# Designing a minibinder for ureidoglycolate lyase

The target is ureidoglycolate lyase from Alphaproteobacteria.

Target sequence: MKRLKIEPIEAEAFAPFGQLLPRLPPGAGRQELIEELQNDRASARPRLSIATTEPKALPLTAVKMERHVHSSQAFAPLDCAGYLVMVAPHGENGGPELEKIRAFHVPGDTGINYKAATWHHPLTPLERIGRFAILTFVDGTSGDEEWADLPEPVLIEE

Starting binder: ETYVIRRDDDDFDFDDFDDFDDDDFDDFYFDAFFDFLDDSFGEDVYVKILRGAKNAWAVFYTASGRKYWTPLRLFKKYKRYFIKKFGRAYFEEV

Backbone model:
């Protein structure tokens, strides 16, 4: 079993996987993500959805990851105390690289956007129920997502 | 190396793998793999083996585009159990 300490999210550390959607102060204008939203299939349409997700406690055992090969996936918290983001780069042959898995704590006022094809753990609020707006591009086919078993379980700790 | 999993009956029961006796690690992996097989009922499931220096994968896929990655050691265990339960005709190398 691989052990992994959760660490505060940092934009530079997250950059291989995507972008932060930070809480901008009043008067800071807007952050545009127009170039960061990816829709790689002509048949796909934007899917904006609202999720209410039960929290999990740490320590947490993770055994699988998912990815959306053809679409970015943005999460904007609507009401959230904080959440776990676990990501992996591609290893040999394209599966998730276990030795380079990162686990981040994301503050509840900060969103994220995953780049297309980023291996990630499912949305996991911490402490209390999380509410999110989620934007993906889907065509309703099997190509909307893939799953992978991790080569060994990962225990995520505080 | 490529295999096809033939599925010609509907009595494949997820609970039939409850007595799958193996390493404690493998108890963490039941849900998504068997859900993939159940969700792919009625179509051929192909398995491609991908070997690397650190990891070896079995990648399950269908013509409709479904795809699922599992460590090769898990596939070998599931294949042995599947053949024991349902016979070798359910796994053909192509």
């Amino acid at each position: 079993m691989k052990r992994l300490k959760i660490e505060p999210i940092e934009a530079e550390a997250f950059a291989p996987f995507g972008q932060l959607l930070p809480r901008l102060p009043p008067g800071a204008g807007r952050q545009e993500l127009i170039e960061e939203l990816q829709n790689d299939r002509a048949s796909a349409r934007p899917r904006l959805s609202i999720a209410t997700t039960e929290p999990k406690a740490l320590p947490l055992t993770a055994v699988k990851m998912e990815r959306h090969v053809h679409s970015s996936q943005a999460f904007a918290p609507l009401d959230c105390a904080g959440y776990l983001v676990m990501v992996a780069p591609h290893g040999e042959n394209g599966g998730p690289e276990l030795e380079k898995i990162r686990a981040f704590h994301v503050p509840g006022d900060t969103g994220i956007n995953y780049k297309a094809a980023t291996w990630h753990h499912p949305l996991t609020p911490l402490e209390r129920i999380g509410r999110f707006a989620i934007l993906t591009f889907v065509d309703g086919t099997s190509g909307d997502e893939e799953w992978a078993d991790l080569p060994e379980p990962v225990l995520i700790e505080e | 190396e490529t295999y096809v999993i033939r599925r010609d009956d509907d009595d494949f029961d997820f609970d039939d793998f409850d007595d799958f006796d193996d390493d404690d690690f493998d108890d963490f992996y039941f849900d998504a793999f068997f859900d993939f097989l159940d969700d792919s009922f009625g179509e051929d499931v192909y398995v491609k083996i991908l070997r690397g220096a650190k990891n070896a994968w079995a990648v399950f896929y269908t013509a409709s585009g479904r795809k699922y990655w599992t460590p090769l050691r898990l596939f070998k265990k599931y294949k042995r159990y599947f053949i024991k339960k349902f016979g070798r005709a359910y796994f053909e190398e192509v």

All structures and binding outcomes here are computed predictions, and none has been checked by experiment.

1. Following W69Y, how does the binder compare with the starting design? It is predicted to bind far worse. W69, on binder strand 4, lies against target N93, G94, G95, W119 and A148 and hydrogen-bonds to E146. The smaller tyrosine keeps the backbone pairing with target W147 and D149 and bonds to R67, but gives up N93 and E146. Binder R51 and K54 also lose contacts, and together these losses may explain the drop. The start remains the running best.

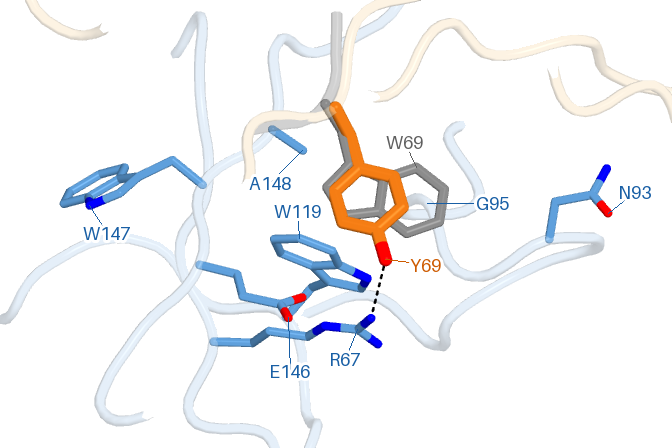
W69Y near target R67, W119 and E146, with the old side chain gray, the new one orange and target residues blue. These views use one predicted model apiece and draw its polar contacts as dashes; the text follows the consensus of the predictions, so the two can differ.

2. Is W57E harmful or helpful? Very harmful, the prediction suggests. W57, on binder strand 3, rests on target G95, P96 and P151; with glutamate, no reliable bound arrangement emerges. A charged carboxylate is probably a poor replacement for a broad ring against glycine and prolines.

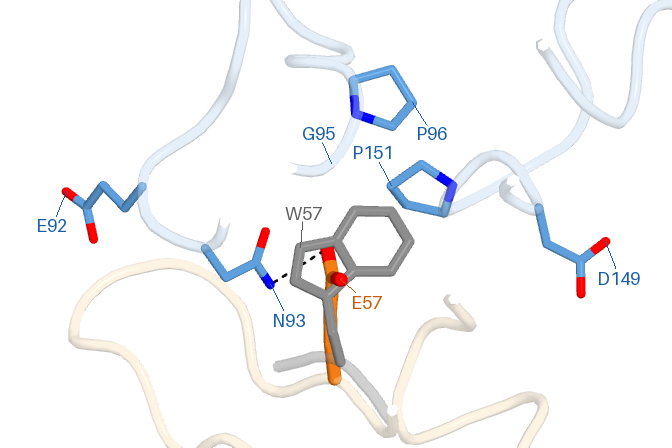
W57E beside target G95, P96 and P151.

3. True or false: combining R51F, A53M, K67F and L74V changes predicted binding very little. False; it deteriorates sharply, and the binder cannot be placed with confidence. Binder R51 and A53 had backbone hydrogen bonds to target N93 and E92, K67 formed a salt bridge with E146, and L74 only grazed D149. Phenylalanine cannot make that salt bridge, but no single substitution can be blamed.

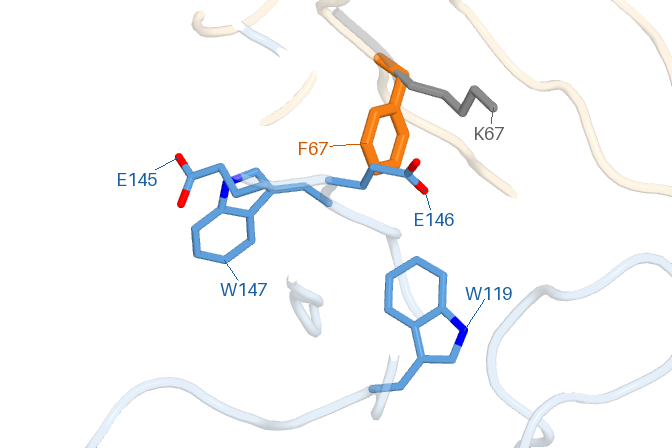
K67F near target E146 and W147, with the variant laid onto the earlier design's pose.

4. Tighter or looser binding after F28L, W57Y, W69Y and Y90R? Looser, as modelled. Binder L28 still meets target V63, and position 90 has no lasting contact either way. Y57 leaves target G95, P96 and P151 for N93, while Y69 keeps W119 and A148 but loses N93 through G95 and E146. Reduced coverage of this target loop may account for the result.

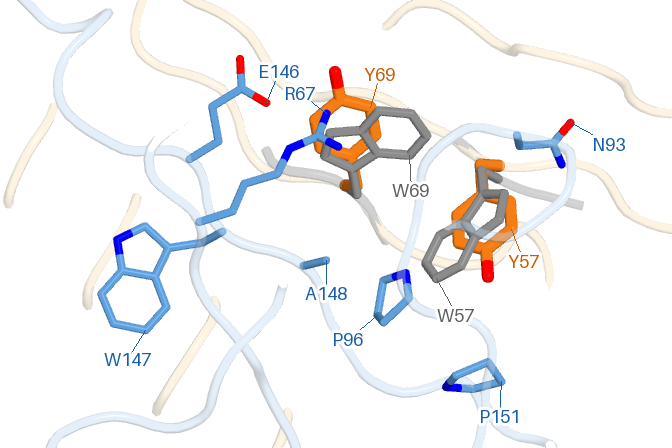
W69Y and W57Y among target N93, P96, A148 and P151.

5. Relative to the running best, is the G52I variant a tighter or a looser binder? Looser, by prediction. G52, in a binder loop, only brushes target E92 and N93. Isoleucine settles against N93, but binder L50 loses that contact, and R51 and A53 lose their backbone hydrogen bonds to the target. The turn may need glycine's small size or flexibility.

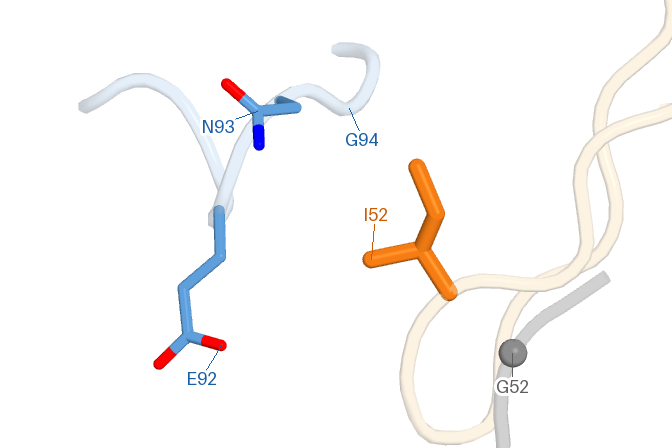
G52I near target E92 and N93, with the old binder laid onto the new pose.

6. How does the binder compare with the running best following W57S? It is expected to bind much worse. Serine abandons target G95, P96 and P151 and scarcely reaches N93. New backbone hydrogen bonds from binder N55 to target E92 and N93 do not compensate. Since serine is neutral, the missing ring, beyond any effect of charge, seems to matter.

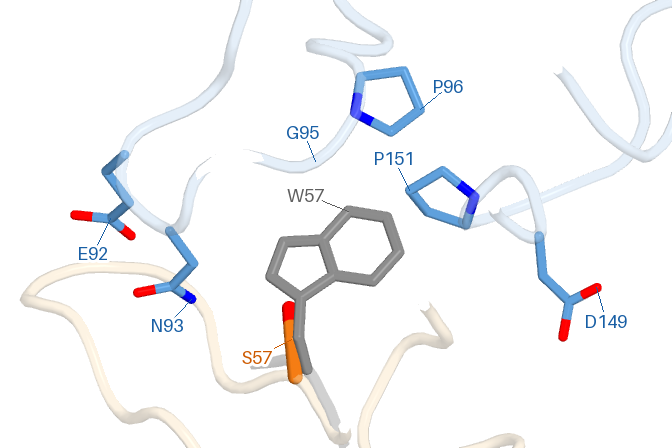
W57S with target N93, G95, P96 and P151.

7. Is the combination of F25Y, F28L, A32N and W69Y harmful or helpful? Helpful, apparently: predicted binding improves, and this becomes the running best. Along binder helix 1, Y25 adds target T61 to M1 and P153, L28 keeps V63, and N32 rests against K64, which alanine hardly reached. Y69 bonds to target R67 in place of E146, and binder Y78 gains a hydrogen bond to D149. W69Y was costly alone, so the helix changes may offset it or alter its setting; their individual shares are unknown.

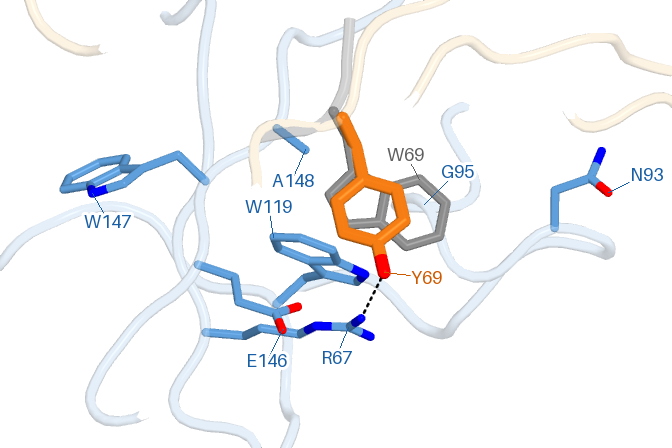
W69Y with target R67, W119, E146 and A148.

8. True or false: compared with the new running best, Y25V, W57F, Y69V and R73Y together change predicted binding very little. False; it falls steeply, and the binder shifts position. V25 loses target M1 and T61, F57 trades G95, P96 and P151 for N93, and V69 loses R67 and W119. Y73 keeps arginine's bond to the target P151 backbone. Shrinking several rings at once probably removes too much packing.

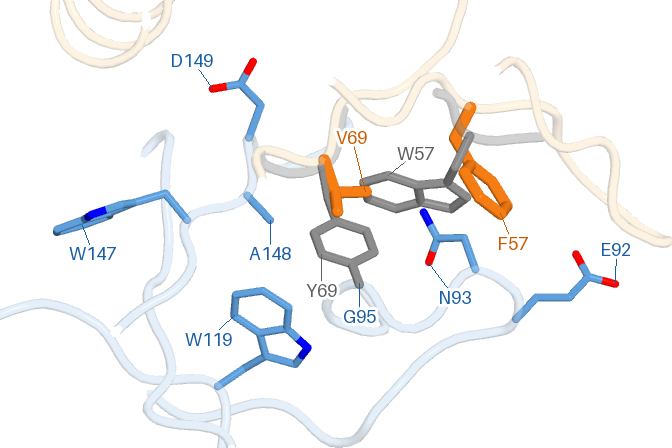
Y69V and W57F near target N93, G95, W119 and A148.

9. Tighter or looser after W57E, this time in the current running best? Far looser, the prediction says. Again no dependable complex forms without the ring on target G95, P96 and P151. The carried substitutions apparently cannot stand in for it.

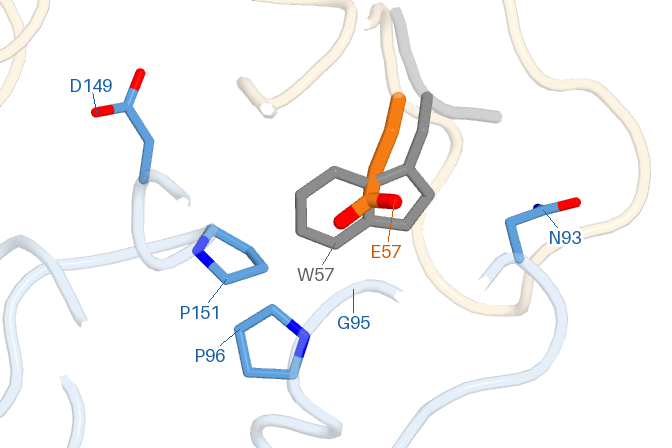
W57E near target G95, P96 and P151, with the variant laid onto the earlier design's pose.

10. Is the variant with Y25F, Y29D, V45I and R73A a tighter or a looser binder? It is predicted to be much looser, with no trustworthy placement. Binder Y29 had covered target V63, D149, L150 and P153 and bonded to the L150 backbone. Y25 lay on M1, T61 and P153, R73 bonded to the P151 backbone, and V45 had no regular contact. An aspartate near target D149 could be repelled, though this variant does not isolate that effect.

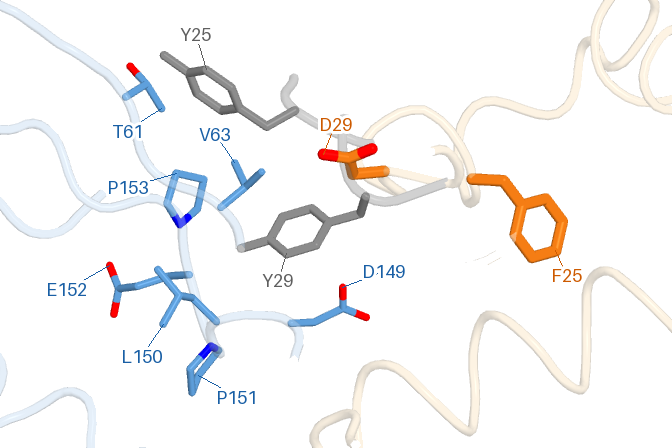
Y29D and Y25F near target T61, V63, D149 and P153.

11. Following Y25E, how does the binder compare with the running best? It is predicted to bind worse. Glutamate keeps target P153 but loses M1 and T61, a largely nonpolar patch that probably suits a ring better than a charge.

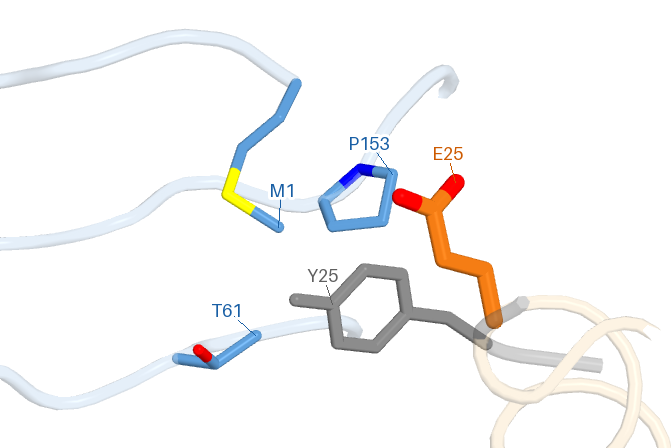
Y25E beside target M1, T61 and P153.

12. Is R51N harmful or helpful? Severely harmful, as computed, leaving no convincing bound arrangement. Yet R51, on binder strand 2, makes only glancing contact with target N93 in the running best, so its contacts do not explain the result.

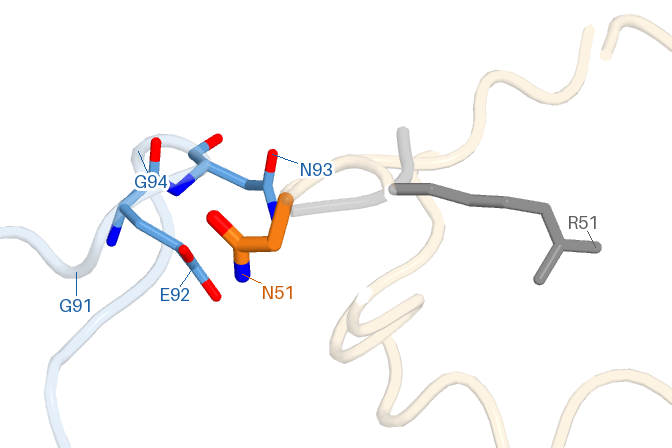
R51N near target E92 and N93, with the variant laid onto the earlier design's pose.

13. True or false: L50V, A53R, K67G and L74I together leave predicted binding nearly unchanged. False; it worsens greatly. V50 keeps target N93, and R53 exchanges a backbone bond to E92 for a salt bridge. G67 loses packing on target E146 but pairs with the W147 backbone. I74 drops away from D149, as does the bond from binder Y78. Lost packing, or flexible glycine within a strand, may outweigh the new polar contacts.

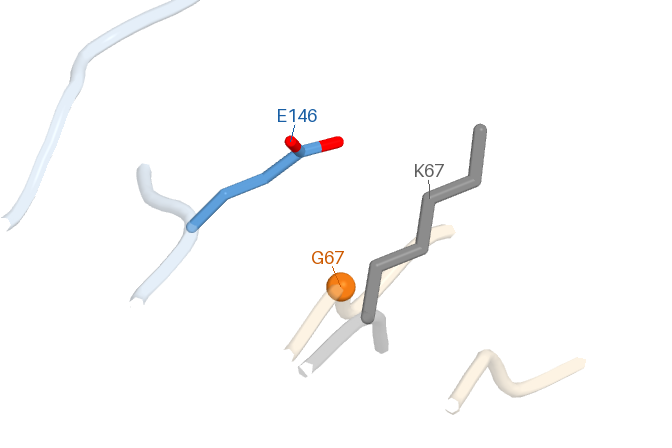
K67G beside target E146.

14. Tighter or looser after D10V? Tighter, by prediction, and this variant becomes the running best. Neither residue at this binder loop position has sustained contact with the target, and binder P71 even loses its packing on target D149. The contacts offer no explanation, though removing a charge from an acidic stretch might help the binder's own fold.

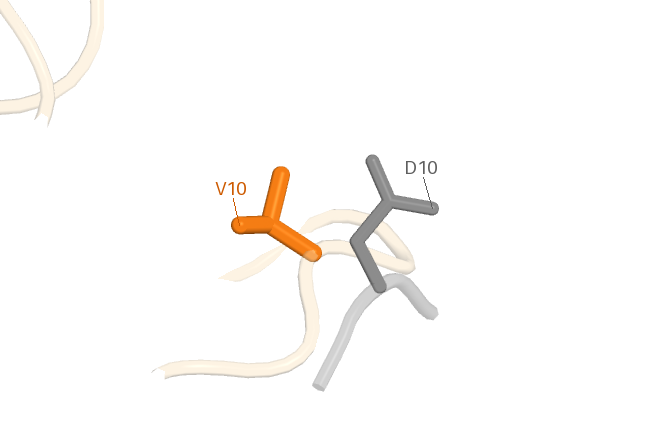
D10V, with no target residue close enough to be drawn.

15. Relative to that running best, is the Y25F variant tighter or looser? Looser, as modelled. Phenylalanine touches the same target residues, M1, T61 and P153. The hydroxyl thus appears useful, although no hydrogen bond to the target shows why.

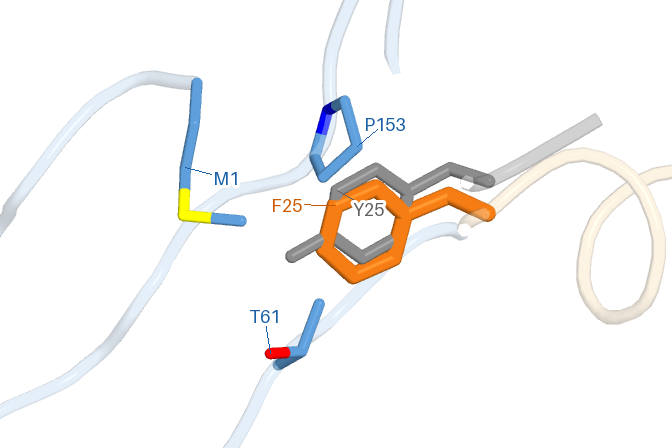
Y25F with target M1, T61 and P153.

16. Following Y29F, A53G, Y68W and T70I, how does the binder compare? It is expected to bind far worse. F29 loses target L150, including the backbone hydrogen bond, and P153. G53 loses the bond to E92, while W68 keeps its contacts and adds K64. I70 cannot hydrogen-bond to target D149, and binder L74 and Y78 also release it. Stripping partners from this aspartate is one plausible cost among several.

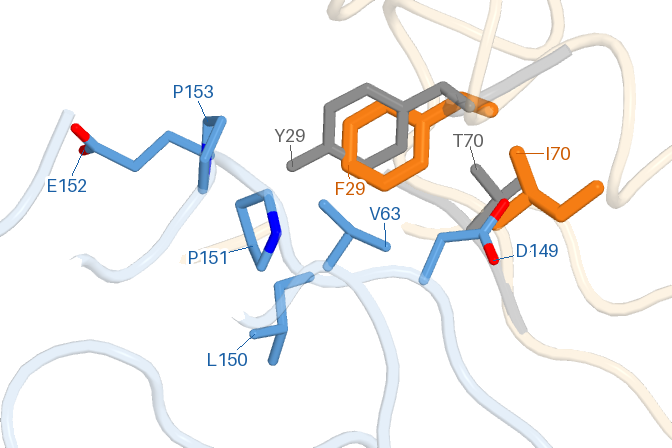
Y29F and T70I near target V63, D149 and L150.

17. Is the set V10D, Y25F, L28A and W57Y harmful or helpful? Predicted to be very harmful. D10 undoes an earlier gain away from the interface, F25 now loses steady contact with the target, and A28 hardly reaches V63. Y57 keeps target N93 and G95 and bonds to the P96 backbone, but loses the packing on both prolines. Several losses probably add up.

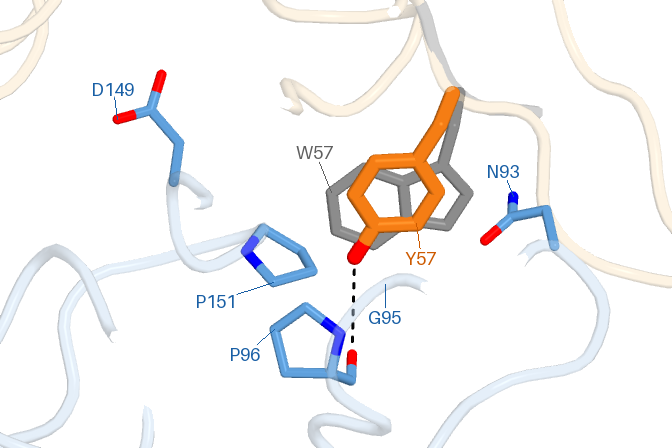
W57Y near target N93, G95, P96 and P151.

18. True or false: Y29N changes predicted binding very little. False; it deteriorates greatly. Asparagine hydrogen-bonds to target D149 and the V63 backbone, but loses the ring's packing on V63, L150 and P153 and the bond to L150. Binder N32 also switches its hydrogen bond from target D149 to K64. Polar contacts seem unable to replace this tyrosine.

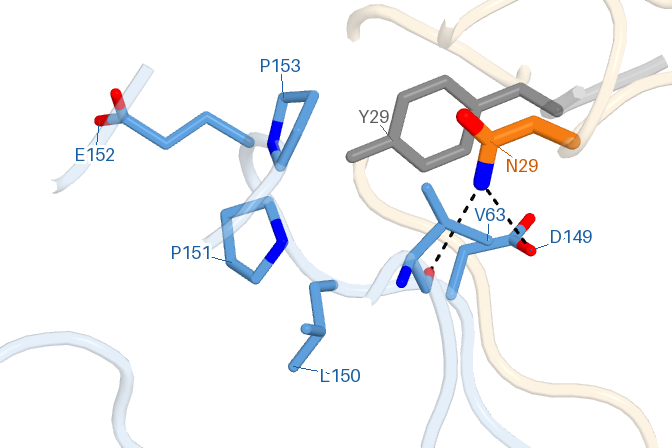
Y29N among target V63, D149, L150 and P153.

The overall best is variant 14, which carries D10V, F25Y, F28L, A32N and W69Y. It has a confidently modelled interface and is predicted to bind far better than the start.

Final binder: ETYVIRRDDVDFDFDDFDDFDDDDYDDLYFDNFFDFLDDSFGEDVYVKILRGAKNAWAVFYTASGRKYYTPLRLFKKYKRYFIKKFGRAYFEEV

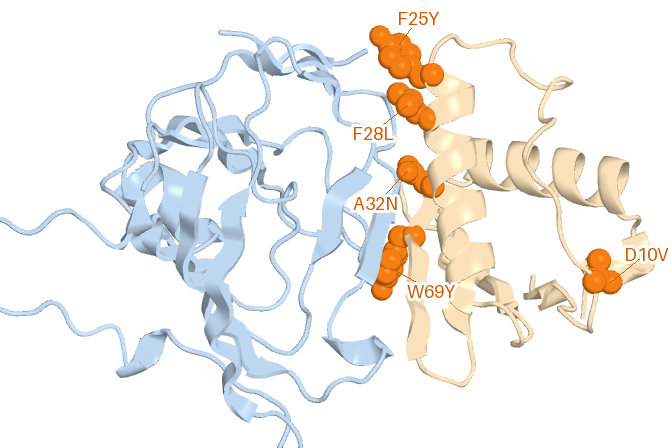
The whole final complex, with the target pale blue, the binder pale orange and side chains that differ from the start as orange spheres.

What does this target want from a binder? The predictions favor tryptophan at binder position 57, covering target G95, P96 and P151, and tyrosines at 25 and 29, covering M1, T61, V63, L150 and P153. Binder strand 4 pairs with the backbone of target W147 and D149, with an aromatic residue at 69 against W119 and A148; tyrosine there is favored only alongside the helix 1 changes. The best design surrounds target D149 with neutral hydrogen-bond donors at binder N32, Y68, T70 and Y78, although these are not tested singly.

The predictions also favor keeping binder R51 and G52 near the target's E92 and N93, and valine over aspartate at binder position 10. They argue against small or acidic replacements for the interface rings, and against giving up broad packing for an extra hydrogen bond or salt bridge.